Student: How can a nanobody grip a site that mixes greasy helical side chains and charged ones with loops of exposed backbone? The target is a lysozyme inhibitor LprI family protein from Acetobacteraceae, possibly a single domain of it.

Target sequence: MRKTLPLAILFSIASGAHLPLAEPAGQETDGCLAPLNTAAIVTCLDTEAEAWDQRLNTAYAALQKRIFPQQREPLRAAQRLWIHYRDANCRFYGAQDGSIRQIEVALCRRDMTRSRARELDAAMPAH

Starting nanobody: QVQLVESGGGLVQAGGSLRLSCAASGFTTSNYIMHWYRQAPGKEREWVAAILGIGGSTHYADSVKGRFTISRDNAKNTVYLQMNSLKPEDTAVYYCNVNILQDDGGIEQYWGQGTQVTVSS

Computed backbone of the complex, before any changes:
């Protein structure tokens, strides 16, 4: 019995060099630190901090509705302490010399608020 | 006169490492932001990393976080970019930039000439 070799179908899939390998990293690209004047840098950072503050407040309110009753006061106490900590920590940067302190304070506020908003989002119960 | 001189570029295999240097001179203030930017052929210049002159806080683009580290040696007035786990998409001309903050809120910008980084697969 003679067996013929199976015909191998060669798919010439030239994966185009145009396929994106990943989304641009623009979501966390820090465009606020691009070459601008100091006031423009601070305004950009403050705008982002306000957006993150709104997201933080939304996450906190949603979390308060969904956690167990015995968790509500611990969360409230933690959030109150966190607000005081953020304010004190960012004042530390504002006590330094030079106009760069304005950028450091604005960075501190944005970054801490963003981190806390993400932390509360991650704490959301599955139920 | 403010001068920025980049060095340390070259050809490296994917997964390899390079350290770029930016030797800075002609200013004595700490009121500055040092940046690394990169530009691949046919693409817009892309911000990579920043370090602040006071406090030394560091900031990174998402595409390089965890792989690249910006640092400063104040005694040498030199800023470094340690690039680890290099990928072909890191291939670009890398530019050092300093933004010197003025008392009136303006910024004086200075650029180096760039150093080529080529990452082969």
């Amino acid at each position: 019995m003679r067996k013929t070799l199976p015909l191998a179908i060669l798919f010439s899939i030239a994966s185009g060099a145009h396929l994106p390998l990943a989304e641009p990293a623009g979501q966390e690209t820090d465009g606020c630190l691009a070459p601008l004047n100091t006031a423009a840098i601070v305004t950009c950072l403050d705008t982002e901090a306000e957006a993150w503050d709104q997201r933080l407040n939304t996450a906190y309110a949603a979390l308060q509705k969904r956690i167990f009753p015995q968790q509500r006061e611990p969360l409230r106490a933690a959030q109150r302490l966190w607000i005081h900590y953020r304010d004190a920590n960012c004042r530390f940067y504002g006590a330094q010399d030079g106009s760069i302190r304005q950028i450091e304070v604005a960075l501190c506020r944005r970054d801490m608020t963003r981190s806390r908003a993400r932390e509360l989002d991650a704490a959301m119960p599955a139920h | 006169q403010v001068q920025l001189v980049e060095s340390g570029g070259g050809l490296v295999q994917a997964g390899g490492s390079l350290r770029l240097s930016c030797a800075a001179s002609g200013f004595t203030t700490s009121n500055y932001i040092m940046h690394w930017y990169r530009q691949a052929p046919g693409k817009e210049r892309e911000w990579v990393a920043a370090i602040l002159g006071i406090g030394g806080s560091t900031h990174y683009a998402d595409s390089v976080k965890g792989r690249f580290t910006i640092s400063r040696d104040n005694a040498k007035n030199t800023v470094y970019l340690q690039m680890n786990s290099l990928k072909p998409e890191d291939t670009a001309v890398y530019y050092c930039n300093v933004n010197i903050l003025q008392d009136d809120g303006g910024i004086e910008q200075y650029w180096g000439q760039g150093t080529q980084v080529t990452v082969s697969s």

Tutor: It has to cover nonpolar surface without burying polar groups that find no partner. Every structure and every effect on binding here is computed by a predictive model, and none is measured. Residues are numbered sequentially along each chain, without an antibody scheme.

Student: The first step puts tyrosine in place of Asn99 and asparagine in place of Gly106, both in the binder's CDR3. Neither old residue keeps a steady contact. What happens?

Tutor: Computed binding goes up, and this becomes the running best. Tyr99 rests against the target's Ala34 and Leu36 and hydrogen-bonds to the Ala34 backbone, while Asn106 only grazes that loop. The tyrosine looks the likelier contributor, but the mutations come together.

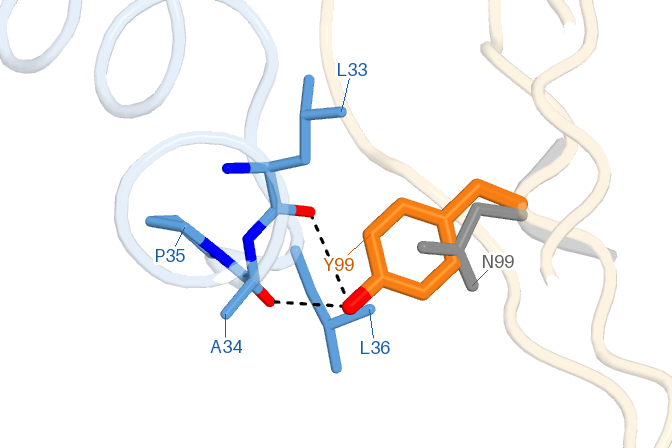
Tyrosine in place of Asn99 near target Leu33 to Leu36, with the old binder laid onto the new pose; in close-ups the old side chain is gray, the new one orange and the target's residues blue. Only one of the repeated predictions is pictured each time, with dashes for its possible hydrogen bonds; only those that persist from model to model count as bonds in the text.

Student: What about glycine in place of Leu101, a CDR3 residue lying against the target's Ile100?

Tutor: It is predicted to bind far worse, and no reliable pose emerges. Glycine probably uncovers Ile100 and may also loosen CDR3.

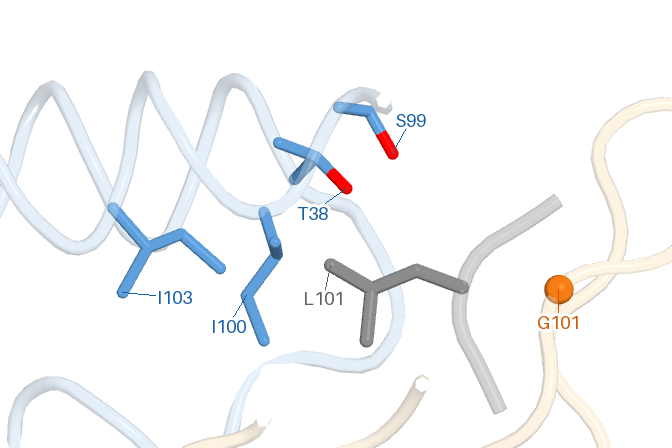
Glycine in place of Leu101, laid onto the earlier pose near target Ser99, Ile100 and Ile103.

Student: In CDR2, Gly55 just brushes the target's Gln96 and Glu104. How does phenylalanine in place of Gly55 fare?

Tutor: The calculation favors it, so it is carried forward. The ring meets the target's Phe92 and Tyr93, apparently covering an aromatic patch that glycine cannot reach.

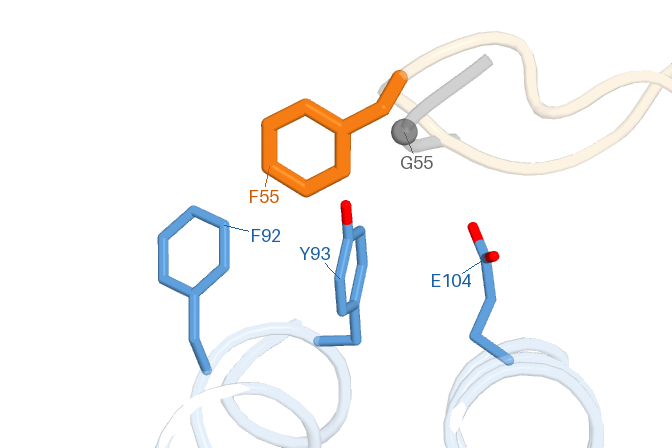
Phenylalanine in place of Gly55, with target Phe92, Tyr93 and Glu104.

Student: Next come lysine in place of Gly53, lysine in place of Tyr99 and leucine in place of Ile107. Gly53, in CDR2, skims target Ile100 and Glu104. Tyr99 holds Ala34 and Leu36, and Ile107, in CDR3, lies on Leu36 and Asn37 with a backbone hydrogen bond to Leu36.

Tutor: That combination is far inferior by the score and gives no trustworthy pose. Charged lysines beside nonpolar surface may be costly, but no single mutation can be blamed.

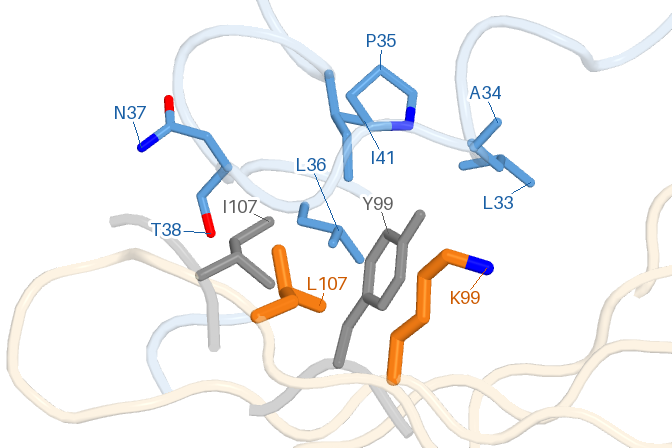
Leucine in place of Ile107 and lysine in place of Tyr99, with target Leu33 to Thr38 and Ile41.

Student: Now take isoleucine in place of Leu52, asparagine in place of Tyr99 and histidine in place of Ile107. Leu52, in CDR2, sits on target Ile100 and Leu107; the others hold the loop as before.

Tutor: The set is expected to reduce affinity and is dropped. Ile52 adds target Leu33, and Asn99 and His107 both hydrogen-bond to the Leu36 backbone. But the pose shifts, and the binder's Leu101 leaves Ile100. The new contacts may not repay what the shift costs.

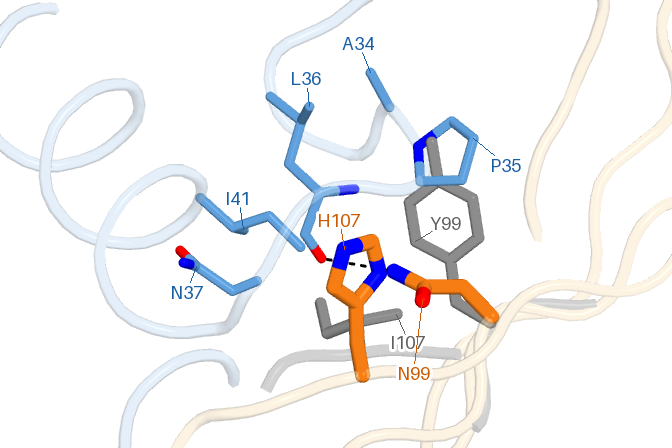
Histidine in place of Ile107 and asparagine in place of Tyr99 near target Ala34 to Asn37, with the old binder laid onto the new pose.

Student: What of alanine in place of Tyr32, isoleucine in place of Leu101 and asparagine in place of Ile107? Tyr32, in CDR1, hardly reaches target Ile100, Leu101 presses on it, and Ile107 lies along Leu36 and Asn37.

Tutor: This is predicted to bind better and becomes the running best. Ala32 stays marginal, and Ile101 covers target Ser99 and Ile100. Asn107 rests on Leu36 and hydrogen-bonds to its backbone and to Thr38, although the binder's Asn31 loses its hydrogen bonds. An amide plausibly suits the loop's exposed polar groups, but the credit belongs to the set.

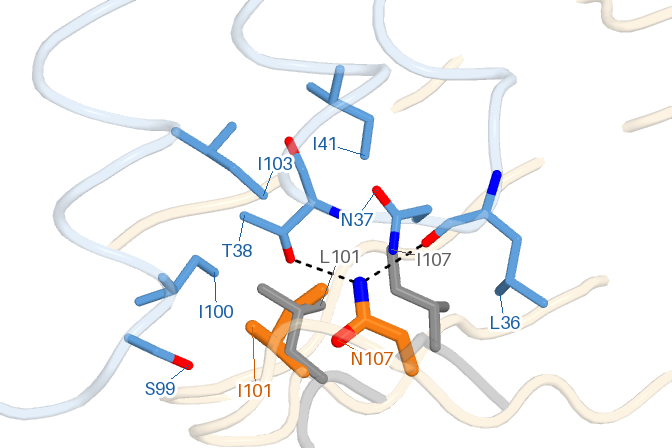
Asparagine in place of Ile107 and isoleucine in place of Leu101, with target Leu36, Thr38, Ser99 and Ile100.

Student: Tyr99 now touches target Ala34, Pro35 and Leu36 and keeps its hydrogen bond. What does leucine in place of Tyr99 do?

Tutor: Computed binding is about the same, so tyrosine stays. Leucine retains only the Leu36 contact, which suggests that nonpolar bulk there matters more than the hydrogen bond.

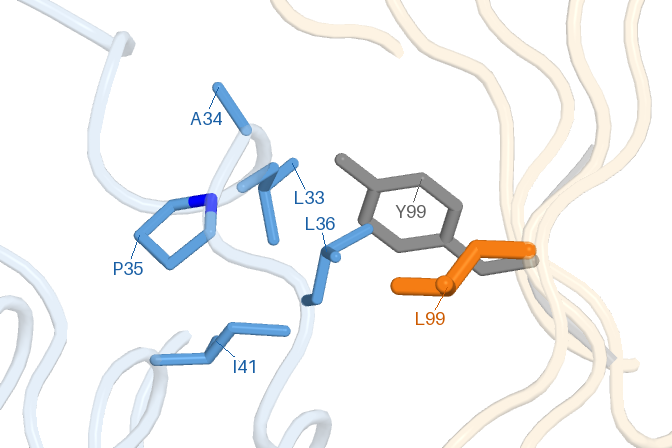
Leucine in place of Tyr99, with target Leu33 to Leu36 and Ile41.

Student: And serine in place of Asn107, the residue linking target Leu36 and Thr38?

Tutor: The calculation strongly disfavors it. Serine makes no lasting contact, and the binder's Tyr99 moves from Ala34 and Pro35 toward Asn37 and Thr38. Serine is probably too short to brace the loop as isoleucine and asparagine do.

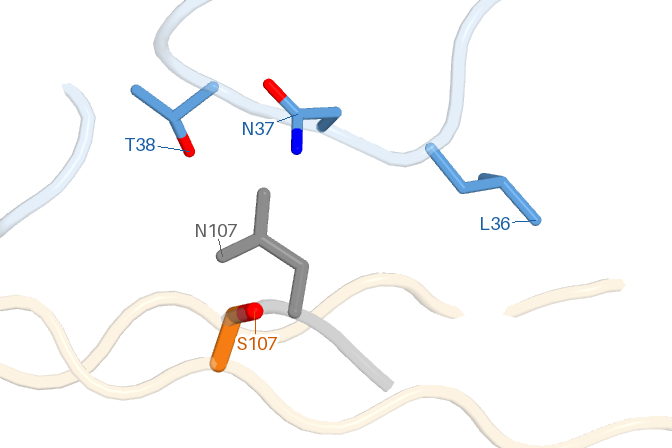
Serine in place of Asn107, with target Leu36, Asn37 and Thr38.

Student: Suppose we put arginine in place of Phe55, which lies on the target's Phe92 and Tyr93.

Tutor: Computed binding falls sharply, leaving no dependable pose. Even glycine is tolerated here, so lost packing seems an incomplete explanation; the long, charged side chain may itself fit badly.

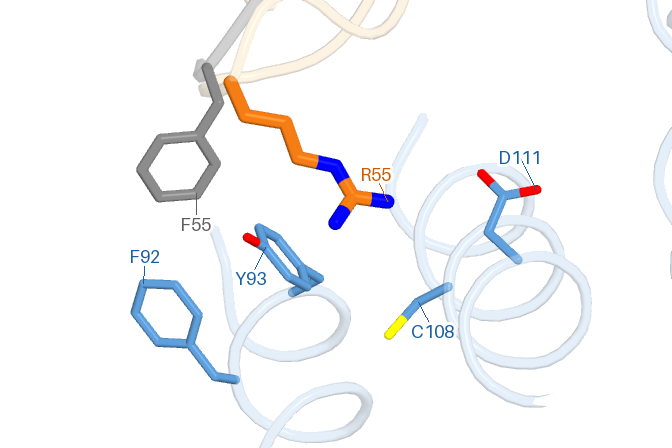
Arginine in place of Phe55, with target Phe92, Tyr93, Cys108 and Asp111.

Student: The backbone of Gly105, in CDR3, hydrogen-bonds to target Asn37 and Thr38. What about glutamate in place of Gly105?

Tutor: It is inferior by the score. Glutamate only skims Asn37, Thr38 and Ala39, those hydrogen bonds vanish, and the binder's Asn106 loses its own bond to Asn37. Glycine likely permits a close approach or a backbone shape that a side chain hinders.

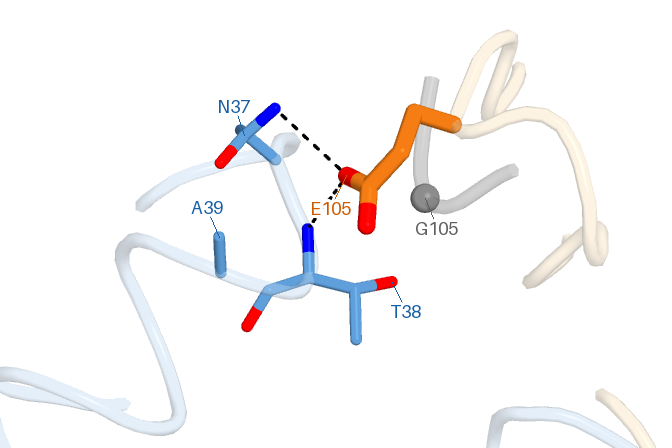
Glutamate in place of Gly105, with target Asn37, Thr38 and Ala39.

Student: How about tyrosine in place of Leu52, against target Ile100 and Leu107?

Tutor: That is predicted to bind much worse, and the model cannot settle on a pose. The ring is probably too large for the space.

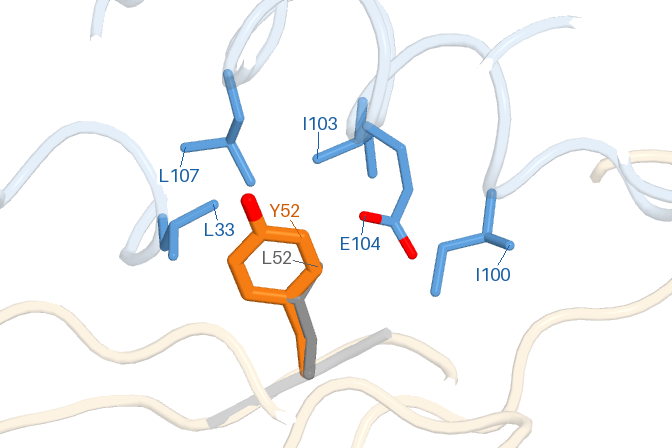
Tyrosine in place of Leu52, laid onto the earlier pose near target Leu33, Ile100, Ile103 and Leu107.

Student: And isoleucine in place of Leu52, on its own this time, beside the same Ile100 and Leu107?

Tutor: It is expected to enhance affinity and joins the running best. Isoleucine keeps both contacts and adds target Leu33 and Ile103, so its branching seems to fit this hydrophobic cluster better. The same mutation belongs to an earlier losing set, a reminder that a group's result says little about each member.

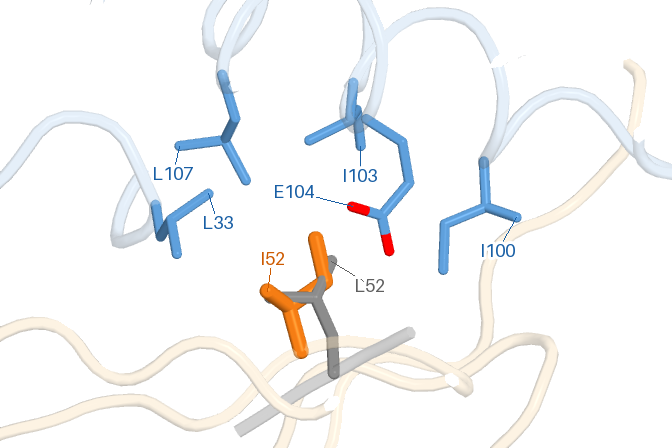
Isoleucine in place of Leu52, with target Leu33, Ile100, Ile103 and Leu107.

Student: Ala32 scarcely meets target Ile100. What comes of valine in place of Ala32?

Tutor: Computed binding is essentially unchanged, and alanine remains. Valine is just as peripheral, so it presumably has little to gain.

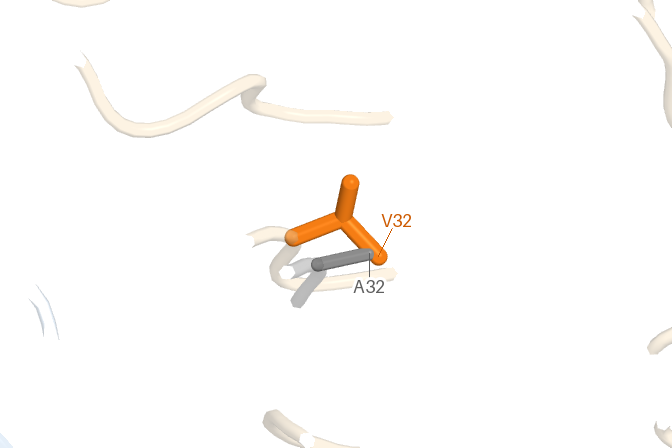
Valine in place of Ala32, with no target residue close enough to be drawn.

Student: What about asparagine in place of Ile52, amid target Leu33, Ile100, Ile103 and Leu107?

Tutor: Computed binding goes down a long way. Asparagine hydrogen-bonds to the target's Glu104 but gives up the hydrophobic packing, evidently a poor trade.

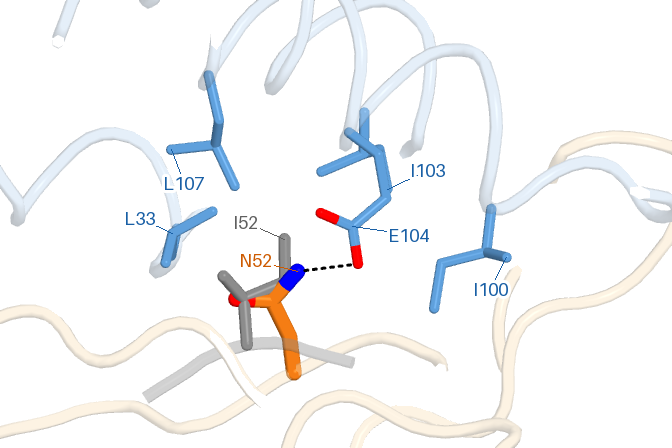
Asparagine in place of Ile52, with target Leu33, Ile100, Glu104 and Leu107.

Student: Consider alanine in place of Tyr99, glutamine in place of Asp103 and glutamine in place of Gly105. Tyr99 covers target Ala34 to Leu36, Asp103 in CDR3 brushes Gly98 and Ser99, and Gly105 bonds to Asn37 and Thr38.

Tutor: The calculation heavily disfavors them. Ala99 has no steady partner, both glutamines make only glancing contact, and the backbone bonds at position 105 disappear. Weakening both holds on the loop probably explains it, though their shares cannot be separated.

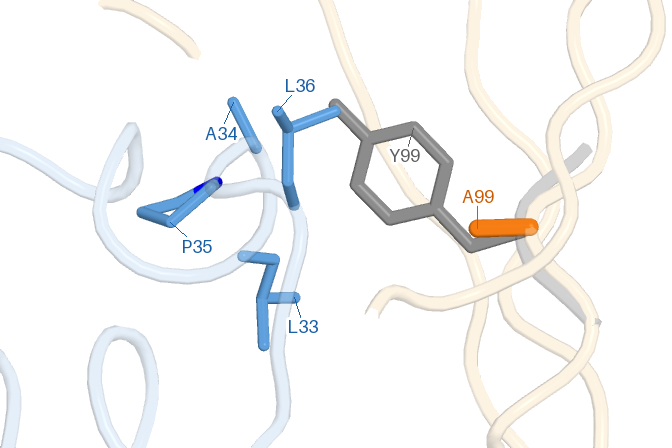
Alanine in place of Tyr99, with target Leu33 to Leu36.

Student: Which design comes out best overall?

Tutor: The one carrying Ala32, Ile52, Phe55, Tyr99, Ile101, Asn106 and Asn107. It is predicted to bind far better than the start, with a confidently modelled interface.

Final nanobody: QVQLVESGGGLVQAGGSLRLSCAASGFTTSNAIMHWYRQAPGKEREWVAAIIGIFGSTHYADSVKGRFTISRDNAKNTVYLQMNSLKPEDTAVYYCNVYIIQDDGNNEQYWGQGTQVTVSS

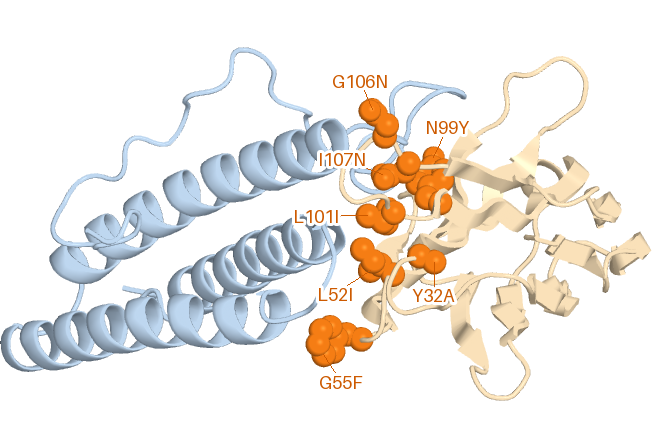
The whole final complex, with the target pale blue, the binder pale orange and the side chains that differ from the start as orange spheres.

Student: So what does this target want from a binder?

Tutor: On its helices, the predictions favor well-fitted nonpolar side chains: isoleucine at binder position 52 in the cluster around target Ile100 and Leu107, phenylalanine at 55 against Phe92 and Tyr93, and leucine or isoleucine at 101 over Ile100. Along the target's Ala34 to Thr38, they favor tyrosine or leucine at 99, glycine at 105 for backbone hydrogen bonds, and a residue at 107 long enough to reach Leu36, such as asparagine, which also bonds to Thr38. Position 32 seems to matter little. They disfavor tyrosine or asparagine at 52, arginine at 55, glycine at 101, glutamate at 105 and serine at 107.